# Reading an antibody interface on an OB fold, edit by edit

The target is an Ssb-like OB fold protein from the TACK group of archaea, related to single-stranded DNA binding proteins.

Target sequence: MSDIKEGDNEINIEAEVVEKSYAREVRSKYGRVLMVADATLKDETGKITMTLWNEQVKQVMVGDKVKIENGYAKSFRNILQLSTGKYGKLTVI

The binder is an antibody Fv, starting from: VH: QITLKESGPTLVKPTQTLTLTCTFSGFSLSTPGIRMSWIRQPPGKALEWLASINSNDAKHYNPSLKSRLTVTKDTSKNQVVLTMTNMDPVDTATYYCARLTMGVFDYWGQGTLVTVSS VL: DIQMTQSPSSLSTSVGDRVTITCRASQDILFFLAWYQQKPGKAPKLLIYDASKLQSGVASRFSGSGSGTDFTFTISSLQPEDVATYFCQQKNSTSPTFGQGTKLEIK

Co-folded model of the target and the binder:
Amino acid sequence: MSDIKEGDNEINIEAEVVEKSYAREVRSKYGRVLMVADATLKDETGKITMTLWNEQVKQVMVGDKVKIENGYAKSFRNILQLSTGKYGKLTVI
Amino acid sequence: QITLKESGPTLVKPTQTLTLTCTFSGFSLSTPGIRMSWIRQPPGKALEWLASINSNDAKHYNPSLKSRLTVTKDTSKNQVVLTMTNMDPVDTATYYCARLTMGVFDYWGQGTLVTVSS
Amino acid sequence: DIQMTQSPSSLSTSVGDRVTITCRASQDILFFLAWYQQKPGKAPKLLIYDASKLQSGVASRFSGSGSGTDFTFTISSLQPEDVATYFCQQKNSTSPTFGQGTKLEIK
Repeated sequence: MSDIKEGDNEINIEAEVVEKSYAREVRSKYGRVLMVADATLKDETGKITMTLWNEQVKQVMVGDKVKIENGYAKSFRNILQLSTGKYGKLTVI
Repeated sequence: QITLKESGPTLVKPTQTLTLTCTFSGFSLSTPGIRMSWIRQPPGKALEWLASINSNDAKHYNPSLKSRLTVTKDTSKNQVVLTMTNMDPVDTATYYCARLTMGVFDYWGQGTLVTVSS
Repeated sequence: DIQMTQSPSSLSTSVGDRVTITCRASQDILFFLAWYQQKPGKAPKLLIYDASKLQSGVASRFSGSGSGTDFTFTISSLQPEDVATYFCQQKNSTSPTFGQGTKLEIK
């Protein structure tokens, strides 16, 4: 986790969810209603903020261990954020 | 068939430590996304969530009671144990074990009434 | 901490009547709300999740609606076996909280 930098892709990690925001609705640029929440993931090397979308918001709870496959990292307002995006996968393990 | 059952003392004295065991069957705590929870209900009053634990030993406690609560598990025995210290007469309640899935409590034990009295 | 407020606190009505119970959250919980039935001396039973979705095996006379902060639970035609206390519960936080309950009785 500590090796993740802005612009990295094909990120594969396992981590614990230690914080999660309240869920909220947002509209995509195409007008669809999406659910979003922010989670803090932690492993033995550090923490990263992850954006959870739609079913991920319902699946993931604080205290869960999650596996991210083919994730990507992007900074938003100087905060590094992980996401699965279209091509990645989140699994609760 | 999923079942949950609470066991432990029904009478404790003030200041004593309560230990309750939940034994469950029909599922394993090793199943991802499942949590076992403890919830109490004082006679005639609202339900109050106490603690939850999942397969990864992640534990959550009601913030107002956190200093008094410990939840542990034994996955091989399908058991979850609640310990609550410094019991007081206001802690008299029915204590339930319940399964938490996707944020809701879908299966409950029958509950056990714990009376705290001298 | 998200507070859940139910109304009314008690209700007495007749078999066949439509029953409506409301629940208000202290902040936006989207549709992350559940309803439970608790008969005297029994554990709660999950009836409705995600504000409006009926749990498997629950009678269709039970329904729920609402989003945001205001939610409604309805029994379309009250049956004798529906005598119970009904609770809402929010699930948009890590600390689940329950409404204080509505005691439903038959006249």

The site spans the target's K20–E25 stretch and nearby M35, a short helix carrying V57, K58 and Q59, the loop and strand from M61 to K65, and the C-terminal V92 and I93.

Structures and binding effects alike are a prediction model's calls, not measurements. Numbering runs sequentially along each chain, and each candidate is compared with the baseline, the best design so far.

## 1. Light-chain D50S

Light-chain D50, in CDR-L2, forms a salt bridge with target K58. With serine there, predicted affinity falls sharply. The complex can no longer be modelled with confidence, so the new contacts are unknown. The likely cost is the negative charge that paired with the lysine.

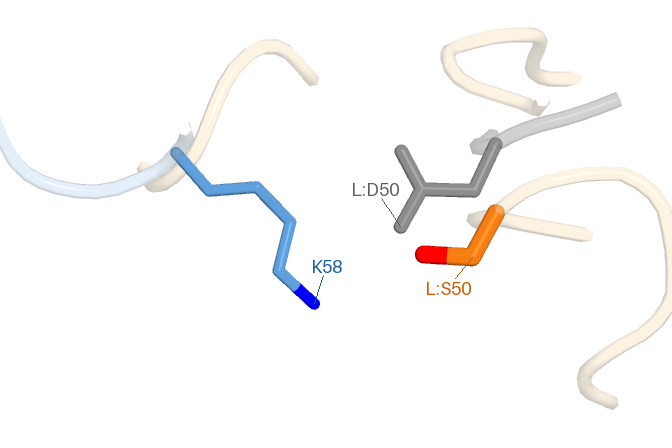
Light-chain D50S beside target K58, with the old side chain in gray, the new one in orange and the target in blue. Dashes in these pictures mark polar contacts in a single prediction; the text goes by what most predictions agree on, which may be fewer bonds.

## 2. Light-chain N92S

In CDR-L3, light-chain N92 rests against target Y22 and A23 and hydrogen-bonds to the A23 backbone. The serine candidate is expected to be a much weaker binder. No reliable pose emerges, but serine may simply be too short to reach this target loop.

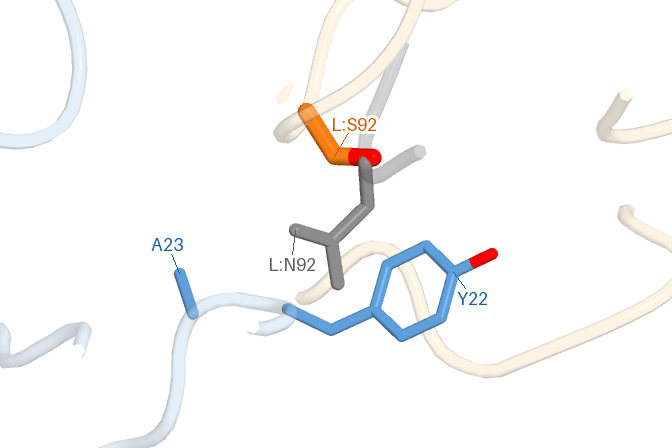
Light-chain N92S with target Y22 and A23.

## 3. Light-chain K53L

Light-chain K53, in CDR-L2, puts a positive charge near that of target K58. Swapping in leucine leaves predicted affinity about the same, and the baseline stays. Leucine finds no steady target contact, and the repulsion it removes was probably minor.

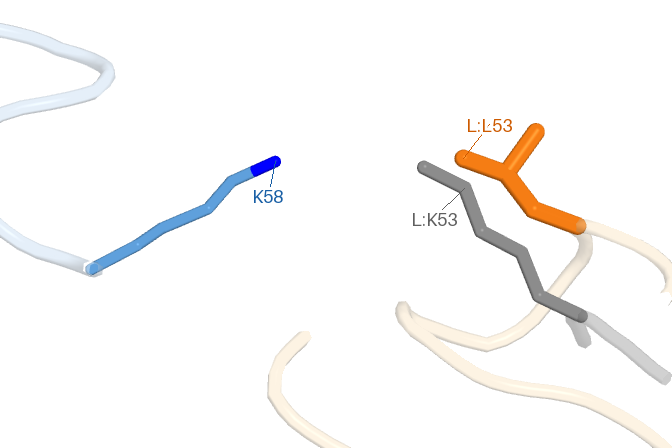
Light-chain K53L with target K58.

## 4. Light-chain F32D

The ring of light-chain F32, in CDR-L1, lies against target A23, M35, V57 and K58. Aspartate is predicted to destabilize the complex severely, leaving no trustworthy pose. Despite the lysine, this patch is largely nonpolar, and a small charged group probably covers it poorly and is costly to bury.

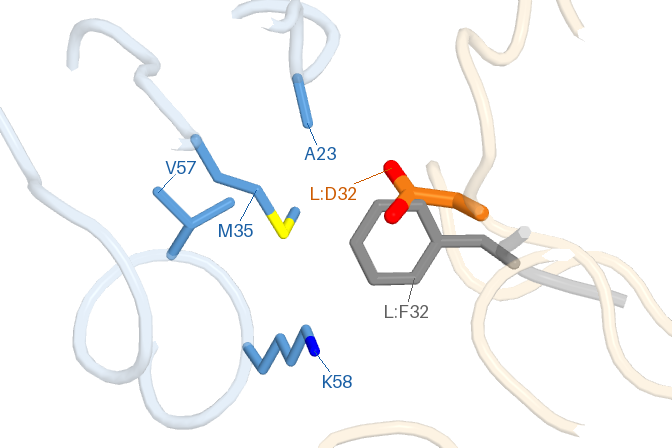
Light-chain F32D with target A23, M35, V57 and K58.

## 5. Light-chain F31I/T94N

This candidate pairs two light-chain edits: F31 in CDR-L1, which touches target M35, becomes isoleucine, and T94 in CDR-L3, which touches target V62, becomes asparagine. Predicted affinity rises, and both edits enter the baseline.

I31 only grazes target K58, while N94 keeps the V62 contact. Elsewhere, heavy-chain L100 now meets target M61, and heavy-chain N56 leaves target K65. The Fv may be settling a little differently, but neither edit can be credited alone.

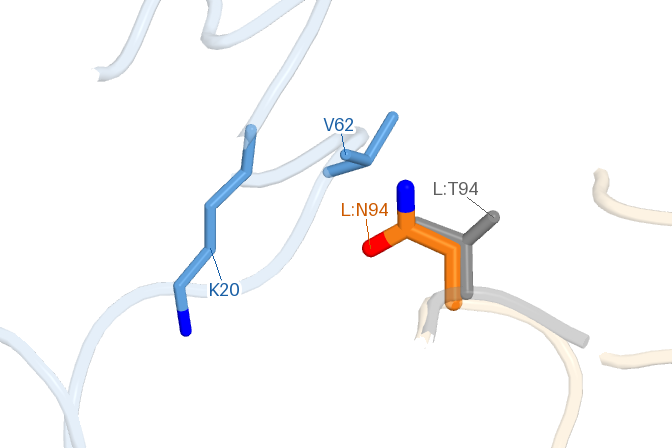
Light-chain T94N with target K20 and V62.

## 6. Light-chain L30H

Light-chain L30, in CDR-L1, lies across target A23, R24, E25 and M35. Histidine here decreases predicted affinity.

It gains a hydrogen bond to E25 and still touches M35, but lets go of A23 and R24. Packing also disappears between light-chain N92 and target A23, and between heavy-chain L100 and target M61. Leucine's broad nonpolar fit seems worth more than the added hydrogen bond.

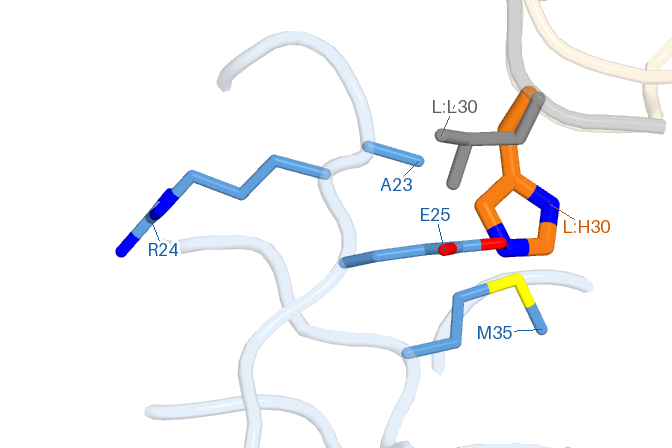
Light-chain L30H with target A23, R24, E25 and M35.

## 7. Light-chain D50W

Tryptophan now replaces light-chain D50, the salt-bridge partner of target K58. This candidate is expected to be a far weaker binder, and its placement on the target is uncertain. Since a small and a large neutral residue fare alike, the missing charge is the simplest explanation.

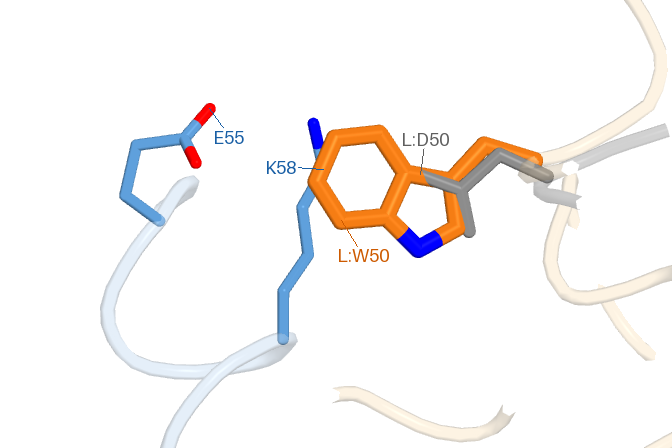
Light-chain D50W with target E55 and K58.

## 8. Heavy-chain H60L

In the baseline, heavy-chain H60 of CDR-H2 touches target V62 and hydrogen-bonds to its backbone. Leucine is predicted to stabilize the complex and is carried forward.

L60 stays against V62 without the hydrogen bond. Heavy-chain N56 regains target K65 but loses its bond to the target I93 backbone, and heavy-chain L100 slips off target M61. A nonpolar partner plausibly suits the valine better than a polar ring does.

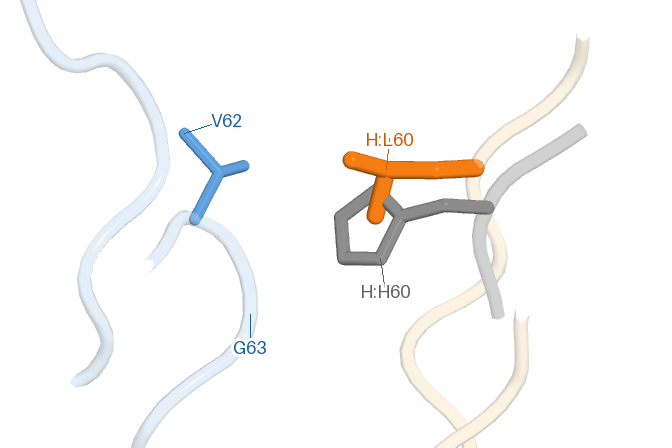
Heavy-chain H60L with target V62 and G63.

## 9. Heavy-chain R35H

Heavy-chain R35, in CDR-H1, leans on target M61, hydrogen-bonds to the V62 backbone and forms a salt bridge with D64. With histidine in its place, predicted affinity increases greatly, making this the new baseline.

H35 keeps the M61 contact and hydrogen-bonds to D64. Heavy-chain L100 returns to M61, while heavy-chain N56 loses target K65. The compact ring may satisfy D64 while allowing a closer fit around M61, and it may avoid the cost of stripping water from a charged arginine.

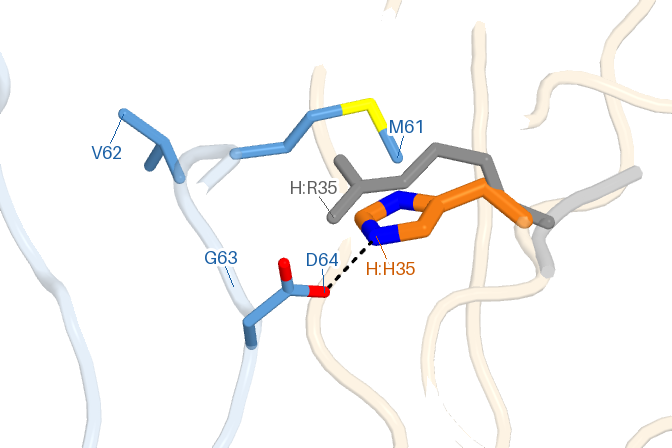
Heavy-chain R35H with target M61, V62, G63 and D64.

## 10. Heavy-chain G33K

Heavy-chain G33, in CDR-H1, only brushes target M61, D64 and V92. Predicted affinity holds steady with lysine, so the edit is not kept. The new side chain rests on V92, a gain perhaps offset by the cost of restraining such a flexible residue.

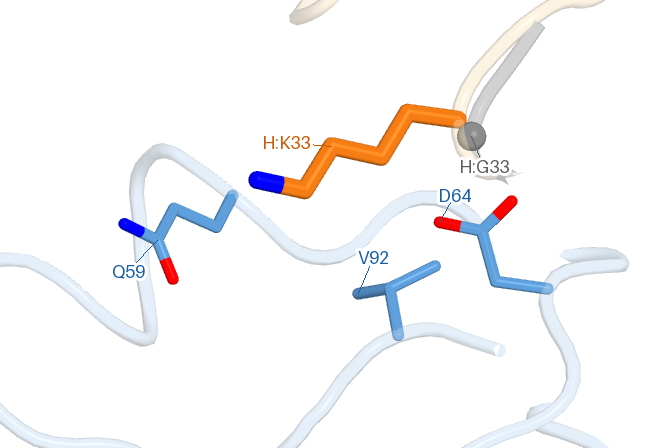
Heavy-chain G33K with target Q59, D64 and V92.

## 11. Heavy-chain N54I

From CDR-H2, heavy-chain N54 hydrogen-bonds to the backbone of target G63. The isoleucine candidate is expected to be a weaker binder. I54 touches G63, but its side chain cannot form that bond. Glycine offers little besides backbone, which probably favors a polar partner at this position.

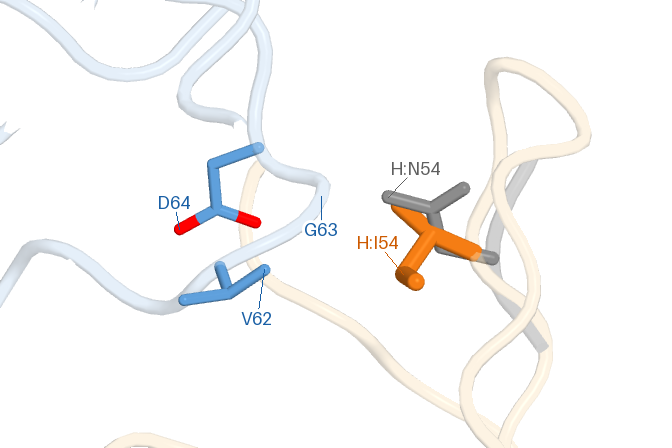
Heavy-chain N54I with target V62, G63 and D64.

## 12. Light-chain F32Y/N92M

Tyrosine replaces light-chain F32, which covers target A23, M35, V57 and K58, and methionine replaces light-chain N92, which touches target Y22 and A23 and bonds to the A23 backbone. Predicted affinity is essentially unchanged, and the baseline stands.

Y32 retains A23 and K58, while M92 touches Y22 and A23 without the hydrogen bond. Set beside N92S, this hints that reach matters more than that bond at position 92, though the paired edits could be masking each other.

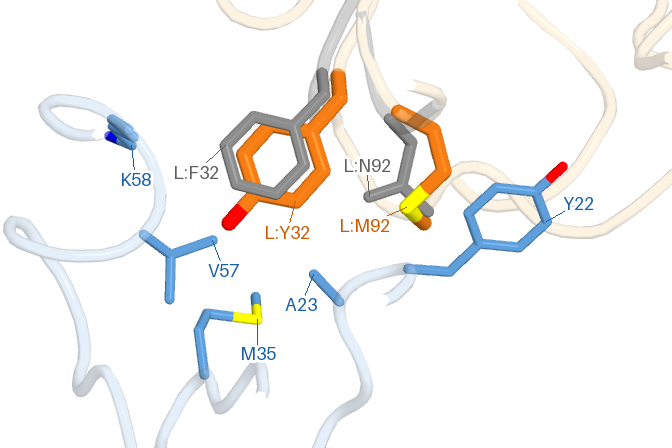
Light-chain F32Y/N92M with target Y22, A23, M35, V57 and K58.

## 13. Heavy-chain L100M

Heavy-chain L100, in CDR-H3, sits against target M61. Methionine is predicted neither to stabilize nor to destabilize the complex appreciably, so leucine stays. M100 makes the same contact, suggesting that either medium-sized nonpolar side chain serves.

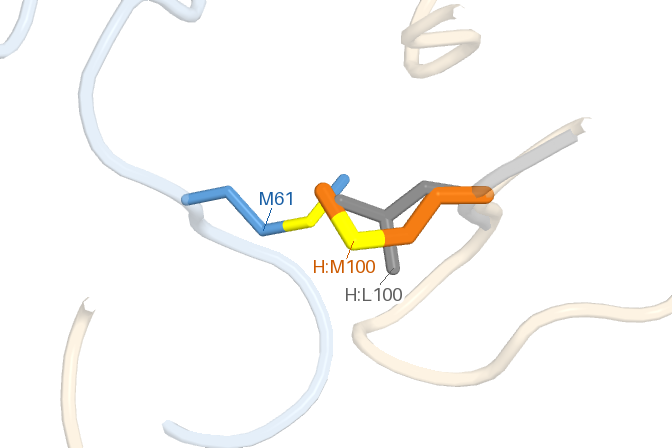
Heavy-chain L100M with target M61.

## 14. Light-chain F32W

This edit enlarges the ring of light-chain F32 where it meets target A23, M35, V57 and K58. Predicted affinity falls. Tryptophan keeps the rest of the patch but loses A23, while light-chain I31 picks up M35. The larger ring probably fits this space less well than phenylalanine.

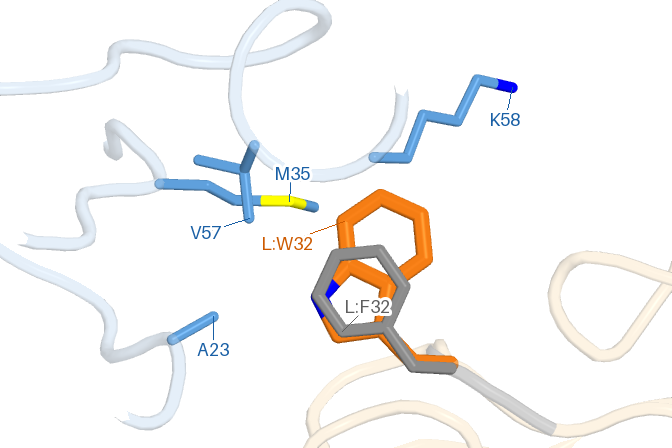
Light-chain F32W with target A23, M35, V57 and K58.

## 15. Heavy-chain N56H

In the current baseline, heavy-chain N56 of CDR-H2 hydrogen-bonds to the backbone of target G63. Histidine leaves predicted affinity about level and is not adopted.

H56 instead touches target K65 and bonds to the I93 backbone, and heavy-chain H35 gains contact with G63. This looks like a trade between contacts of similar worth.

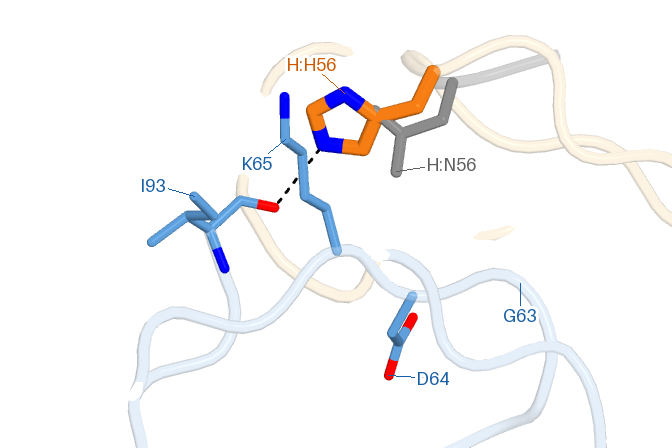
Heavy-chain N56H with target G63, D64, K65 and I93.

## The best design and what the target favors

The best design is candidate 9, which carries heavy-chain R35H/H60L and light-chain F31I/T94N. It is expected to be a much stronger binder than the start, and its interface is modelled with confidence.

Final sequence: VH: QITLKESGPTLVKPTQTLTLTCTFSGFSLSTPGIHMSWIRQPPGKALEWLASINSNDAKLYNPSLKSRLTVTKDTSKNQVVLTMTNMDPVDTATYYCARLTMGVFDYWGQGTLVTVSS VL: DIQMTQSPSSLSTSVGDRVTITCRASQDILIFLAWYQQKPGKAPKLLIYDASKLQSGVASRFSGSGSGTDFTFTISSLQPEDVATYFCQQKNSNSPTFGQGTKLEIK

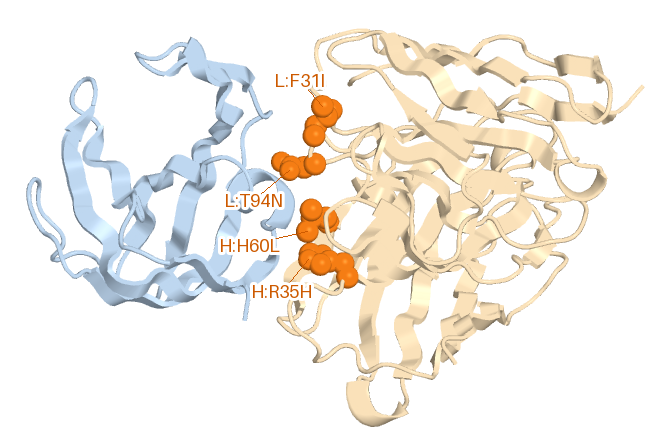
The final complex, with the target in pale blue, the binder in pale orange and the side chains that differ from the start as orange spheres.

On the light chain, the predictions favor aspartate at 50 opposite target K58, phenylalanine at 32 on the patch around target M35 and V57, and leucine at 30 across target A23–E25. Position 92 appears to need enough length to reach target Y22 and A23. I31 and N94 are favored as a pair, and in the final model N94 also hydrogen-bonds to the target K20 backbone.

On the heavy chain, they favor a close match to the target's M61–D64 stretch: histidine at 35 for M61 and D64, leucine or methionine at 100 for M61, leucine at 60 for V62, and asparagine at 54 for the G63 backbone. Heavy-chain 33 and 56 and light-chain 53 are indifferent to the edits tried.

The predictions argue against removing the charge at light-chain 50, shortening light-chain 92, putting aspartate or tryptophan at light-chain 32, placing histidine at light-chain 30, or making heavy-chain 54 nonpolar. They also disfavor arginine at heavy-chain 35 despite its salt bridge: on this surface, a polar contact seems to pay only when the side chain making it also fits.